# A Minibinder at the Surface of an HNH Nuclease Domain

The starting design was a 67-residue minibinder that laid two helices and an N-terminal loop against an HNH nuclease domain-containing protein from Gammaproteobacteria.

Target sequence: MGLGRTPVHIISEDEISEKAFDPKDAEKVKEKIIRSIANRRGQAKFRKKLLKIYDGKCAISATNLPPILEAAHIVPYQGENTNNITNGILLRSDFHLLFDLGLIGINNAYKVVVSSSLSNTEYAQHHASNIFLPKEKSQRPSREALDFRPLPYRQ

Starting binder sequence: MRLLLGRQVDRLFERARERFAARGREGEDVDRKIIEALKEVLLRALKKGSPVSEEEFYREAERILRR

Predicted complex (target, then binder):
Amino acid sequence: MGLGRTPVHIISEDEISEKAFDPKDAEKVKEKIIRSIANRRGQAKFRKKLLKIYDGKCAISATNLPPILEAAHIVPYQGENTNNITNGILLRSDFHLLFDLGLIGINNAYKVVVSSSLSNTEYAQHHASNIFLPKEKSQRPSREALDFRPLPYRQ
Amino acid sequence: MRLLLGRQVDRLFERARERFAARGREGEDVDRKIIEALKEVLLRALKKGSPVSEEEFYREAERILRR
Repeated sequence: MGLGRTPVHIISEDEISEKAFDPKDAEKVKEKIIRSIANRRGQAKFRKKLLKIYDGKCAISATNLPPILEAAHIVPYQGENTNNITNGILLRSDFHLLFDLGLIGINNAYKVVVSSSLSNTEYAQHHASNIFLPKEKSQRPSREALDFRPLPYRQ
Repeated sequence: MRLLLGRQVDRLFERARERFAARGREGEDVDRKIIEALKEVLLRALKKGSPVSEEEFYREAERILRR
């Protein structure tokens, strides 16, 4: 029992008090968990709405395979307001990666901009193409949000 | 001959799904791992400046699925 595992030393009541559970720490952990759950629900709702208004299609390639489609933020997440659908574009996973890397962008005329570093790839065919847009103008990407992002490098 | 994944991603994803479904592997988790493989292969191609074959993609997808 305690004999074979006699503590190296018996911890004093002062040491126990110093290491005692702090209710503030539990509340901070609870707040983080609640925030994480709310973020996941908000992201799911954001994706579901984008799927609907983009008719289940990638805005660049028209791919209509929902499992490979992702909800891209134009202005990166900084709070609930960044989950507004005008701050979102529905993109196929590879376009989403390239968008986040700054190798593919969308300008405020809703045209695709492809980095010249991709000129020797099949992505180059999308340069200067119009994106698919939601029918309702109020649901289309915010032009101000698009202007927030630097466009890909072009020579 | 441009073998970077761009215009073929739809086909590659569908073929991978069919291939794994034939082996009894399917569902949201499988789809996610196929997508992970697509992204890893794309990043590799971008870093090396060289194309990636369909066979190389399938090998990567199988590797990730075995994890």

The binder's first helix lay along a target loop bearing Thr63, Leu65, Pro67 and Ile68, and formed salt bridges with target Arg92 and Glu122. Its second helix crossed target Glu70 and a largely nonpolar patch around Leu97, Leu98 and Leu103.

All structures here were computed, and every verdict on binding is a prediction drawn from the modeled interface, not a measurement. At each step, a script made replacements in the incumbent, the best binder up to that point.

## The centre of the interface

The first step changed Gly6 to Ala, Ile35 to Phe and Leu42 to Phe. Gly6 had made a backbone hydrogen bond to target Arg92, Ile35 had rested on target Ile68, and Leu42 on target Asp94, Leu97 and Leu98. Predicted binding was greatly diminished. No reliable placement emerged; all three replacements added bulk, so crowding was a plausible cause.

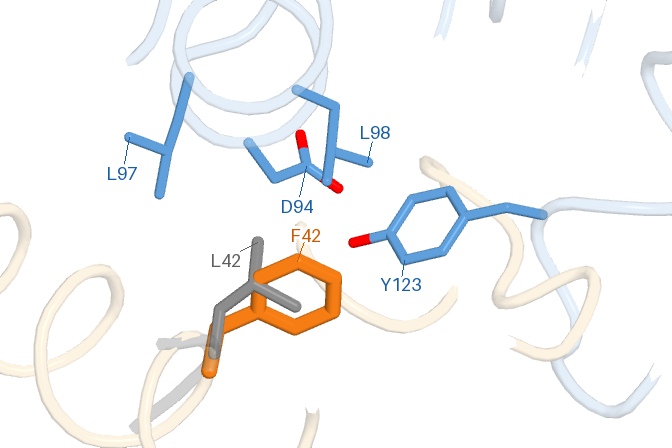
Leu42 to Phe, overlaid on the incumbent's pose near target Asp94, Leu97 and Leu98, with the old side chain gray, the new one orange and target residues blue. The close-ups each come from a single predicted structure, whose polar contacts are dashed; a bond that most other predictions lack is treated as absent in the text.

Next came Arg2 to Phe, Val9 to Arg and Phe13 to Tyr. Arg2 had grazed target residues 120 to 122, Val9 had met target Arg92 and Asp94, and Phe13 had covered target Pro67 and Ile68. The computed result was a large loss relative to the incumbent. Phe2 touched target Glu122 and Tyr13 added target Leu65. Arg9 paired with Asp94 but brought its positive charge close to Arg92, which lost its salt bridge to binder Asp10. Repulsion may have outweighed the new pairing.

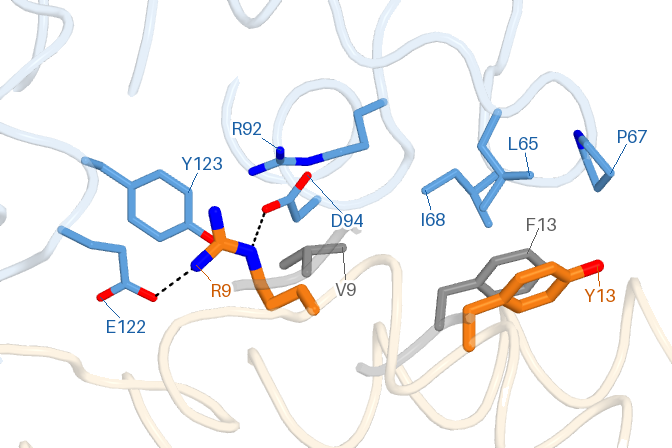
Val9 to Arg and Phe13 to Tyr, with target Leu65, Pro67, Ile68, Arg92 and Asp94.

The third step combined Phe13 to Gln, Arg17 to Glu and Ile35 to Leu. Phe13 and Ile35 had shared target Ile68, while Arg17 only brushed target Pro67. In silico, affinity declined steeply, and the binder's position became uncertain. A polar glutamine was probably a poor substitute for a ring lying on nonpolar residues, though its effect was not isolated.

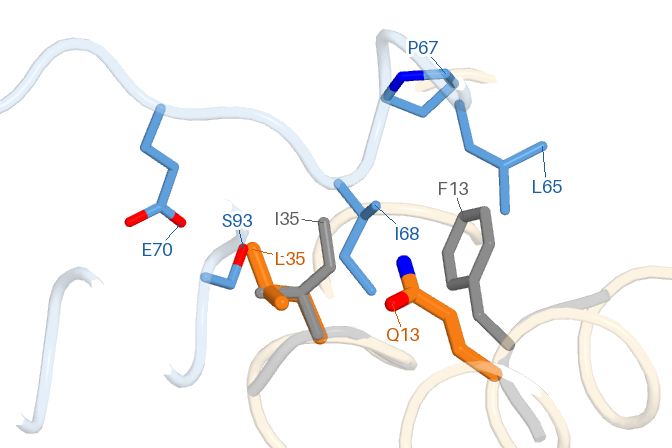
Ile35 to Leu and Phe13 to Gln, overlaid on the incumbent's pose near target Leu65, Pro67 and Ile68.

## The second helix and its neighbours

Step four changed Leu4 to Met, Asp31 to Asn and Lys39 to Arg. Leu4 had skimmed target Glu122 and Tyr123, and Asp31 had leaned on target Pro67. Lys39 had crossed target Ser93 and Leu97 and formed a salt bridge with target Glu70. The variant was predicted to be a weaker binder than the incumbent. Met4 met target Thr121 and Tyr123, but Asn31 hardly reached Pro67, and Arg39 kept the salt bridge while losing Ser93. Conserving the charge perhaps did not conserve the fit.

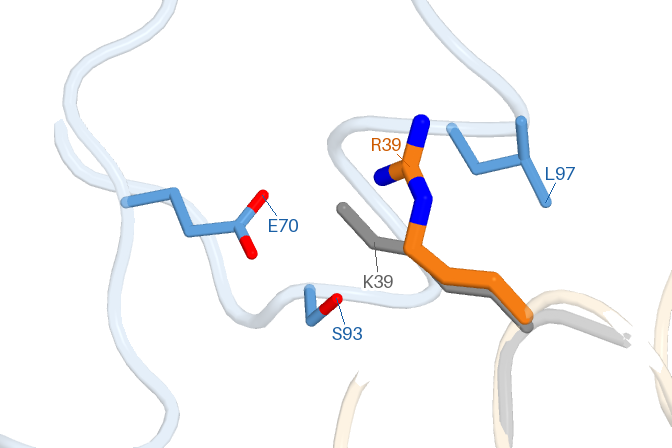
Lys39 to Arg, with target Glu70, Ser93 and Leu97.

Arg2 to Ile, Phe13 to Trp and Leu38 to Val followed. Of the old residues, only Phe13 had made substantial contact, with target Pro67 and Ile68; Arg2 lay at the rim and Leu38 grazed Ile68. According to the prediction, the binder became far worse at holding the target. Ile2 had no lasting partner, and Val38 brushed target Ser93 and Asp94. Trp13 extended to target Leu65, while binder Glu14 lost that contact. The larger ring may have displaced its neighbour, but this hardly explained so large a loss.

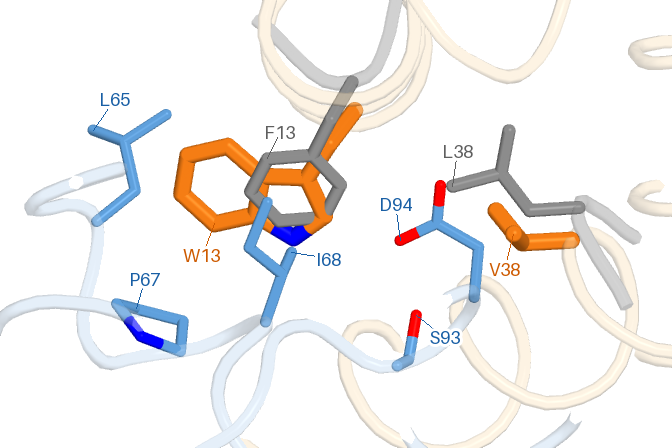
Phe13 to Trp and Leu38 to Val, with target Leu65, Pro67, Ile68, Ser93 and Asp94.

Step six made Val9 to Ala, Leu38 to Met and Leu42 to Asn. Val9 and Leu42 had flanked target Asp94, Leu42 also covering target Leu97 and Leu98, while Leu38 was peripheral. Against the modeled target, the variant performed far worse than the incumbent. It found no dependable binding position. Shortening one side chain and making another polar probably removed nonpolar surface from the middle of the interface.

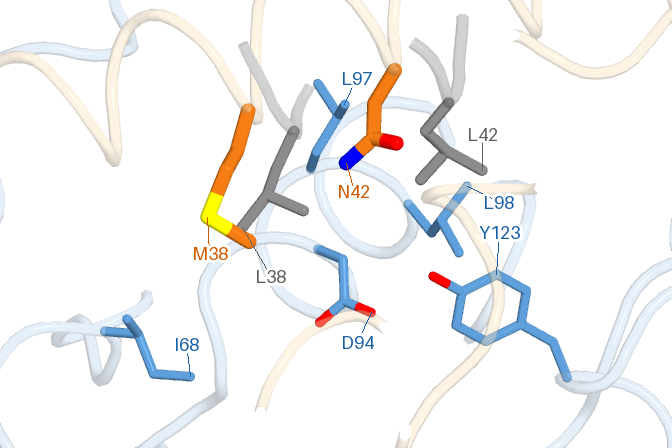
Leu42 to Asn and Leu38 to Met, with target Ile68, Asp94, Leu97 and Leu98.

The seventh step introduced Leu5 to Thr, Asp31 to Pro and Lys39 to Asp. Leu5 had lightly touched target Tyr123, Asp31 had met target Pro67, and Lys39 had paired with target Glu70. Computed binding was sharply diminished, and the complex could not be modeled with confidence. An aspartate would be expected to repel Glu70, and proline, lacking a backbone NH, could have disturbed the second helix.

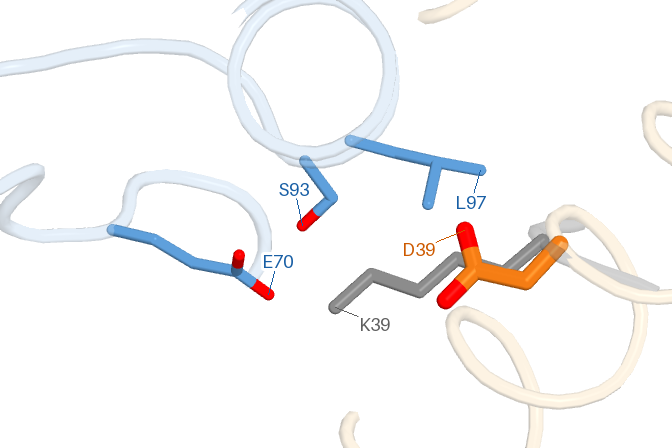
Lys39 to Asp, overlaid on the incumbent's pose near target Glu70, Ser93 and Leu97.

Step eight changed Phe13 to Leu, Leu42 to Trp and Leu46 to Phe. Phe13 had covered target Pro67 and Ile68, Leu42 the patch around target Leu97, and Leu46 target Leu103. The prediction was a heavy loss relative to the incumbent, with no trustworthy placement. All three positions stayed hydrophobic, which suggested that size and shape mattered as well.

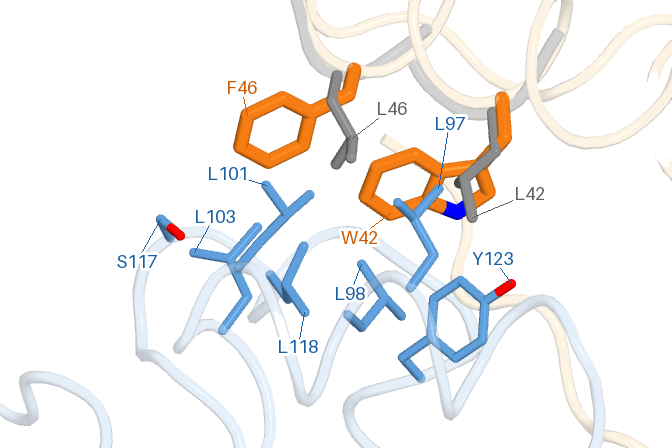
Leu42 to Trp and Leu46 to Phe, overlaid on the incumbent's pose near target Leu97, Leu98, Leu101 and Leu103.

Then came Leu4 to Val, Ile35 to Val and Leu46 to Arg. Leu4 had been marginal, while Ile35 and Leu46 had rested on target Ile68 and Leu103, respectively. In silico, affinity fell far below the incumbent's, and the binding position was unresolved. The valines were modest changes, so the charge placed against a target leucine was the likeliest cause.

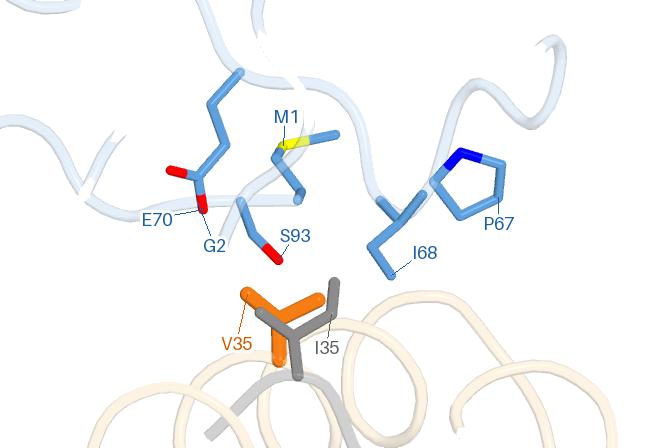
Ile35 to Val, with target Pro67, Ile68, Glu70 and Ser93.

## The first helix and the N-terminal loop

Step ten changed Gln8 to Glu, Glu14 to Leu and Pro51 to Ser. Only Glu14 had kept steady contact with the target, at Leu65. The variant was predicted to be a stronger binder, and it became the incumbent with all three replacements. Leu14 stayed on Leu65, plausibly a better match than a carboxylate for that nonpolar side chain. Glu8 and Ser51 had no steady partners, but binder Leu3 and Leu4 gained backbone hydrogen bonds to target Glu122. The gain could not be assigned to any one replacement.

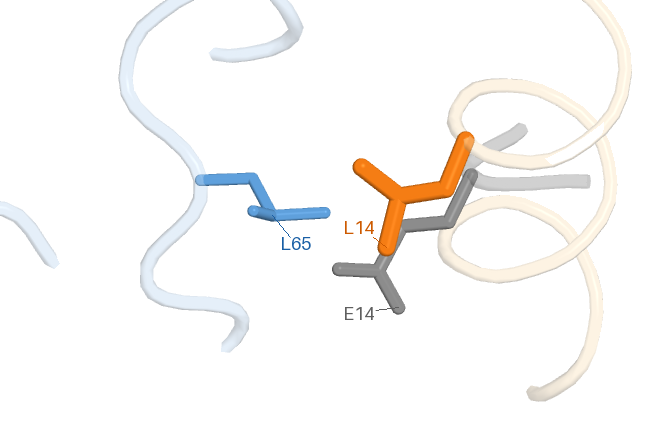
Glu14 to Leu, with target Leu65.

The new incumbent then received Leu5 to Ile, Phe13 to Ala and Leu46 to Ala. Leu5 had made a backbone hydrogen bond to target Glu122, Phe13 had covered the target loop around Pro67, and Leu46 had met target Leu103. According to the prediction, the binder became much worse at holding the target. No convincing complex formed, probably because the alanines left gaps at separate hydrophobic contacts.

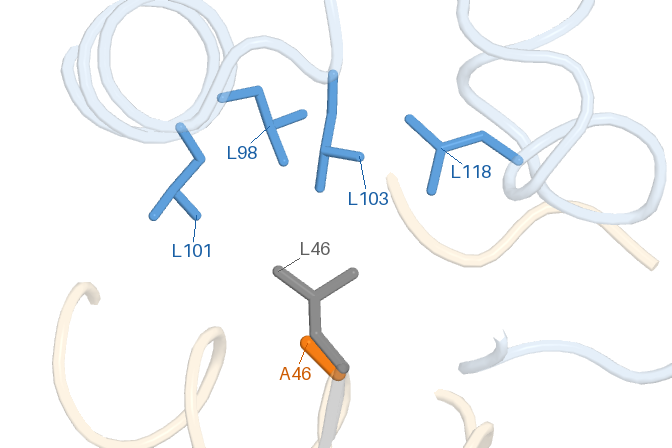
Leu46 to Ala, overlaid on the incumbent's pose near target Leu98, Leu101, Leu103 and Leu118.

Step twelve made Asp10 to Glu, Arg32 to Glu and Glu40 to Arg. Asp10 had hydrogen-bonded to target Thr63, touched target Leu65 and paired with target Arg92; the other two had no regular target partner. In the model, the variant performed on par with the incumbent and was not carried forward. Glu10 kept the aspartate's contacts, and the reversed charges stayed off the interface. The binder's loop traded a backbone bond from Leu3 to target Glu122 for one from Arg2 to target Asn120, apparently to little net effect.

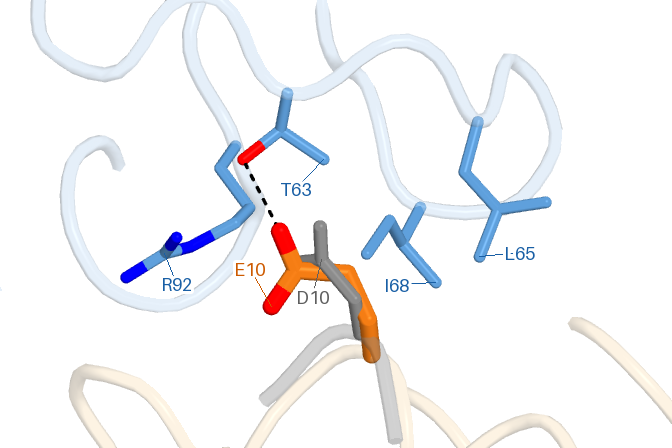
Asp10 to Glu, with target Thr63, Leu65 and Arg92.

Leu3 to Met, Leu4 to Arg and Ile35 to Phe came next. Both leucines had made backbone bonds to target Glu122, Leu3 also lying against target Thr121 and Tyr123, while Ile35 had met target Ile68. Predicted binding was severely diminished, and the binder could not be reliably placed. As in the first step, a ring at position 35 may have been too large, although the loop changes could also have been responsible.

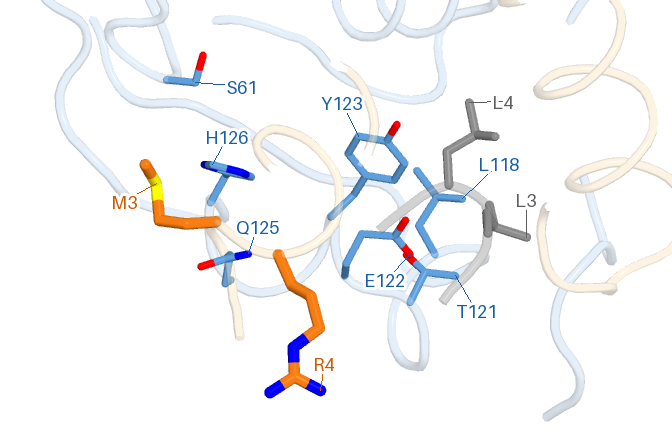
Leu3 to Met and Leu4 to Arg, overlaid on the incumbent's pose near target Thr121, Glu122 and Tyr123.

Step fourteen changed Val9 to Thr, Asp10 to Glu and Ile35 to Val. Val9 had sat against target Arg92 and Asp94, Asp10 had engaged target Thr63, Leu65 and Arg92, and Ile35 had touched target Ile68. The computed result was a gain, and this variant became the incumbent. Thr9 kept the valine's contacts and added a hydrogen bond to Asp94. Val35 still reached Ile68, whereas Glu10 retained only Leu65. In the binder's loop, Arg2 bonded to the backbone of target Asn120 and Leu4 settled on target Thr121 and Tyr123 as Leu3 let go. Threonine, shaped like valine but bearing a hydroxyl, offered a plausible explanation, though it was not tested alone.

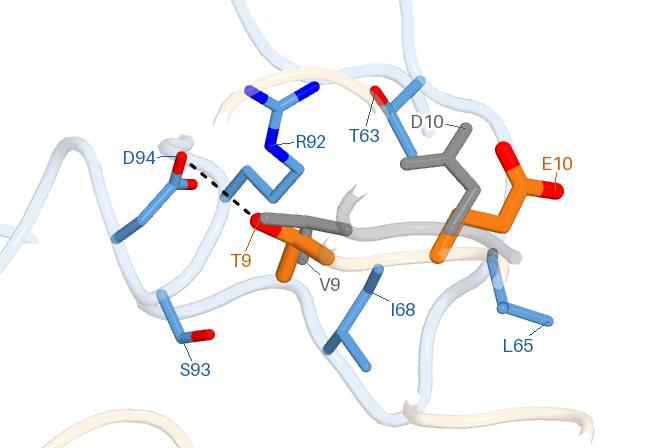
Asp10 to Glu and Val9 to Thr, with target Thr63, Leu65, Arg92 and Asp94.

## Across the binding face

The following step made Glu10 to Ile, Leu14 to Arg and Leu42 to Ile. Glu10 and Leu14 had shared target Leu65, and Leu42 had met target Asp94 and Leu97. In silico, affinity declined greatly relative to the incumbent. Ile10 touched target Thr63 instead, while Arg14 and Ile42 kept their predecessors' partners. Farther away, the binder's loop lost backbone bonds to target Asn120 and Glu122. Those losses, and a charge returned beside Leu65, may both have contributed.

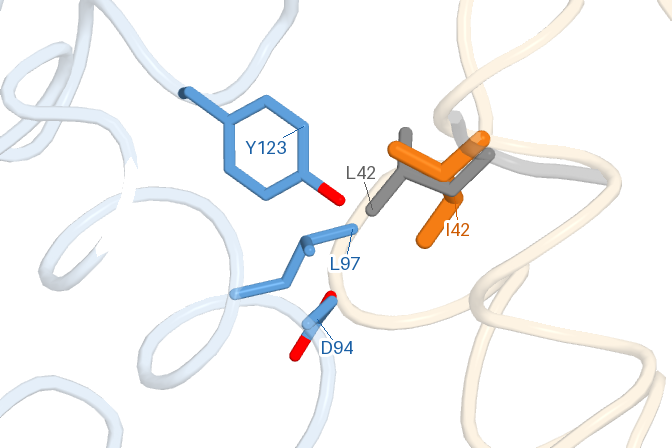
Leu42 to Ile, with target Asp94, Leu97 and Tyr123.

Step sixteen changed Arg2 to Tyr, Lys39 to Leu and Leu46 to Lys. Arg2 had bonded to the backbone of target Asn120, Lys39 had paired with target Glu70, and Leu46 had covered target Leu98 and Leu103. The variant was predicted to be a far weaker binder, with no settled position on the target. The likely reason was a double mismatch: Glu70 lost its countercharge, and the leucine patch was offered a charge.

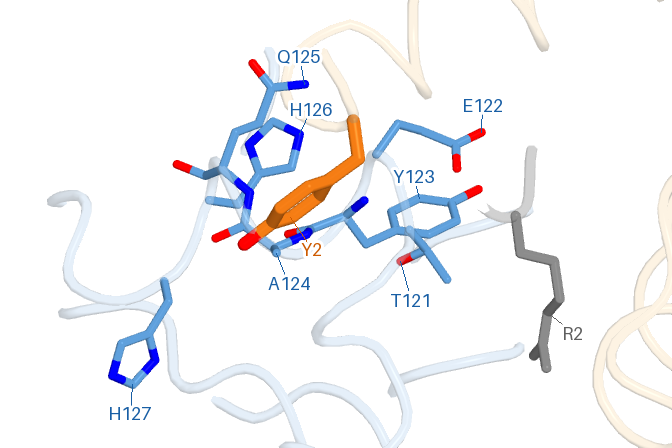
Arg2 to Tyr, overlaid on the incumbent's pose near target Thr121, Glu122 and Tyr123.

Gly6 to Gln, Arg7 to Tyr and Glu10 to Ile followed. In the incumbent, the Gly6 backbone had hydrogen-bonded to target Arg92, Asp94, Glu122 and Tyr123; Arg7 had only grazed Arg92, and Glu10 had touched target Leu65. According to the prediction, the binder's hold became far poorer. Gln6 and Tyr7 made no lasting contact, Ile10 moved to target Thr63, and the loop's bonds from Arg2 and Leu4 disappeared. Glycine, having no side chain, had probably let the backbone approach unusually closely.

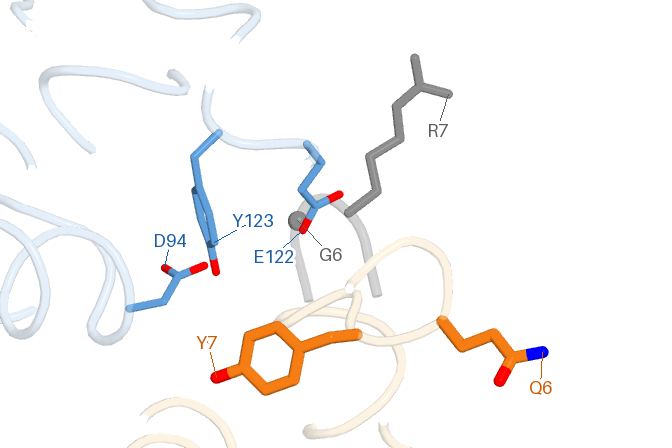
Gly6 to Gln and Arg7 to Tyr, with the old binder overlaid on the new pose near target Asp94, Glu122 and Tyr123.

Step eighteen made Met1 to Leu, Gly6 to Leu and Leu46 to Phe. Met1 had touched target Thr121, Gly6 had anchored the loop through its backbone, and Leu46 had covered target Leu98 and Leu103. Against the modeled target, the variant performed far worse than the incumbent, and the binder shifted. Leu1 kept Thr121, and Phe46 exchanged Leu98 for target Leu118. Leu6 lost the glycine's bonds, and those from binder Arg2 and Leu4 went too, again suggesting that position 6 had no room for a side chain.

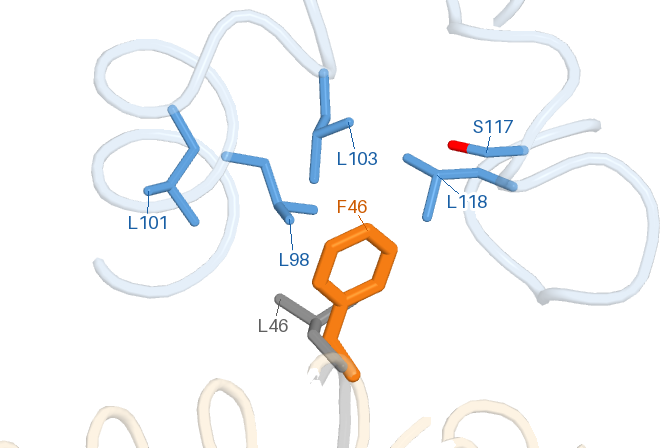
Leu46 to Phe, with target Leu98, Leu103 and Leu118.

## What the target asked of a binder

The best design was the variant from step fourteen, which carried Glu8, Thr9, Glu10, Leu14, Val35 and Ser51. Its interface was modeled with confidence, and it was predicted to bind far better than the starting design.

Final binder sequence: MRLLLGRETERLFLRARERFAARGREGEDVDRKIVEALKEVLLRALKKGSSVSEEEFYREAERILRR

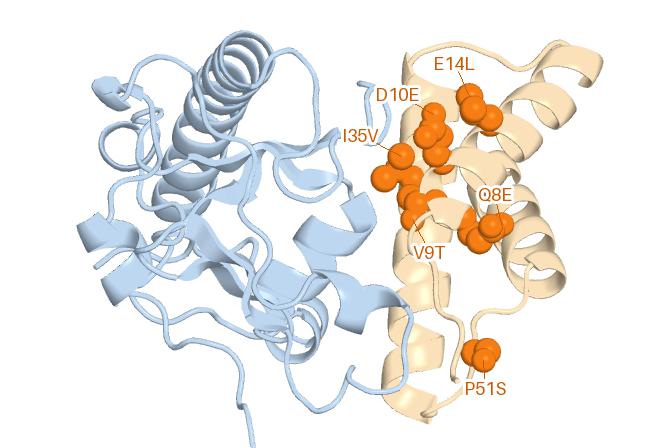
The final complex, with the target pale blue, the binder pale orange and side chains that differ from the start as orange spheres.

Because replacements came in groups, preferences at single positions remained inferences. The predictions favored a binder loop whose backbone bonded to target Asn120 and Glu122, with glycine at position 6. On the first helix, they favored a compact hydrogen-bonding Thr9 beside target Asp94, an acidic residue at position 10, and Phe13 and Leu14 over target Leu65, Pro67 and Ile68. On the second, they favored valine or isoleucine at position 35 against target Ile68, Lys39 opposite target Glu70, and leucines at 42 and 46 on the target's leucine patch.

They disfavored a side chain at position 6, a positive charge at 9 beside target Arg92, any tested substitute for Phe13 or Lys39, aromatic bulk at 35, 42 or 46, and polar or charged groups facing target Leu97, Leu98 and Leu103.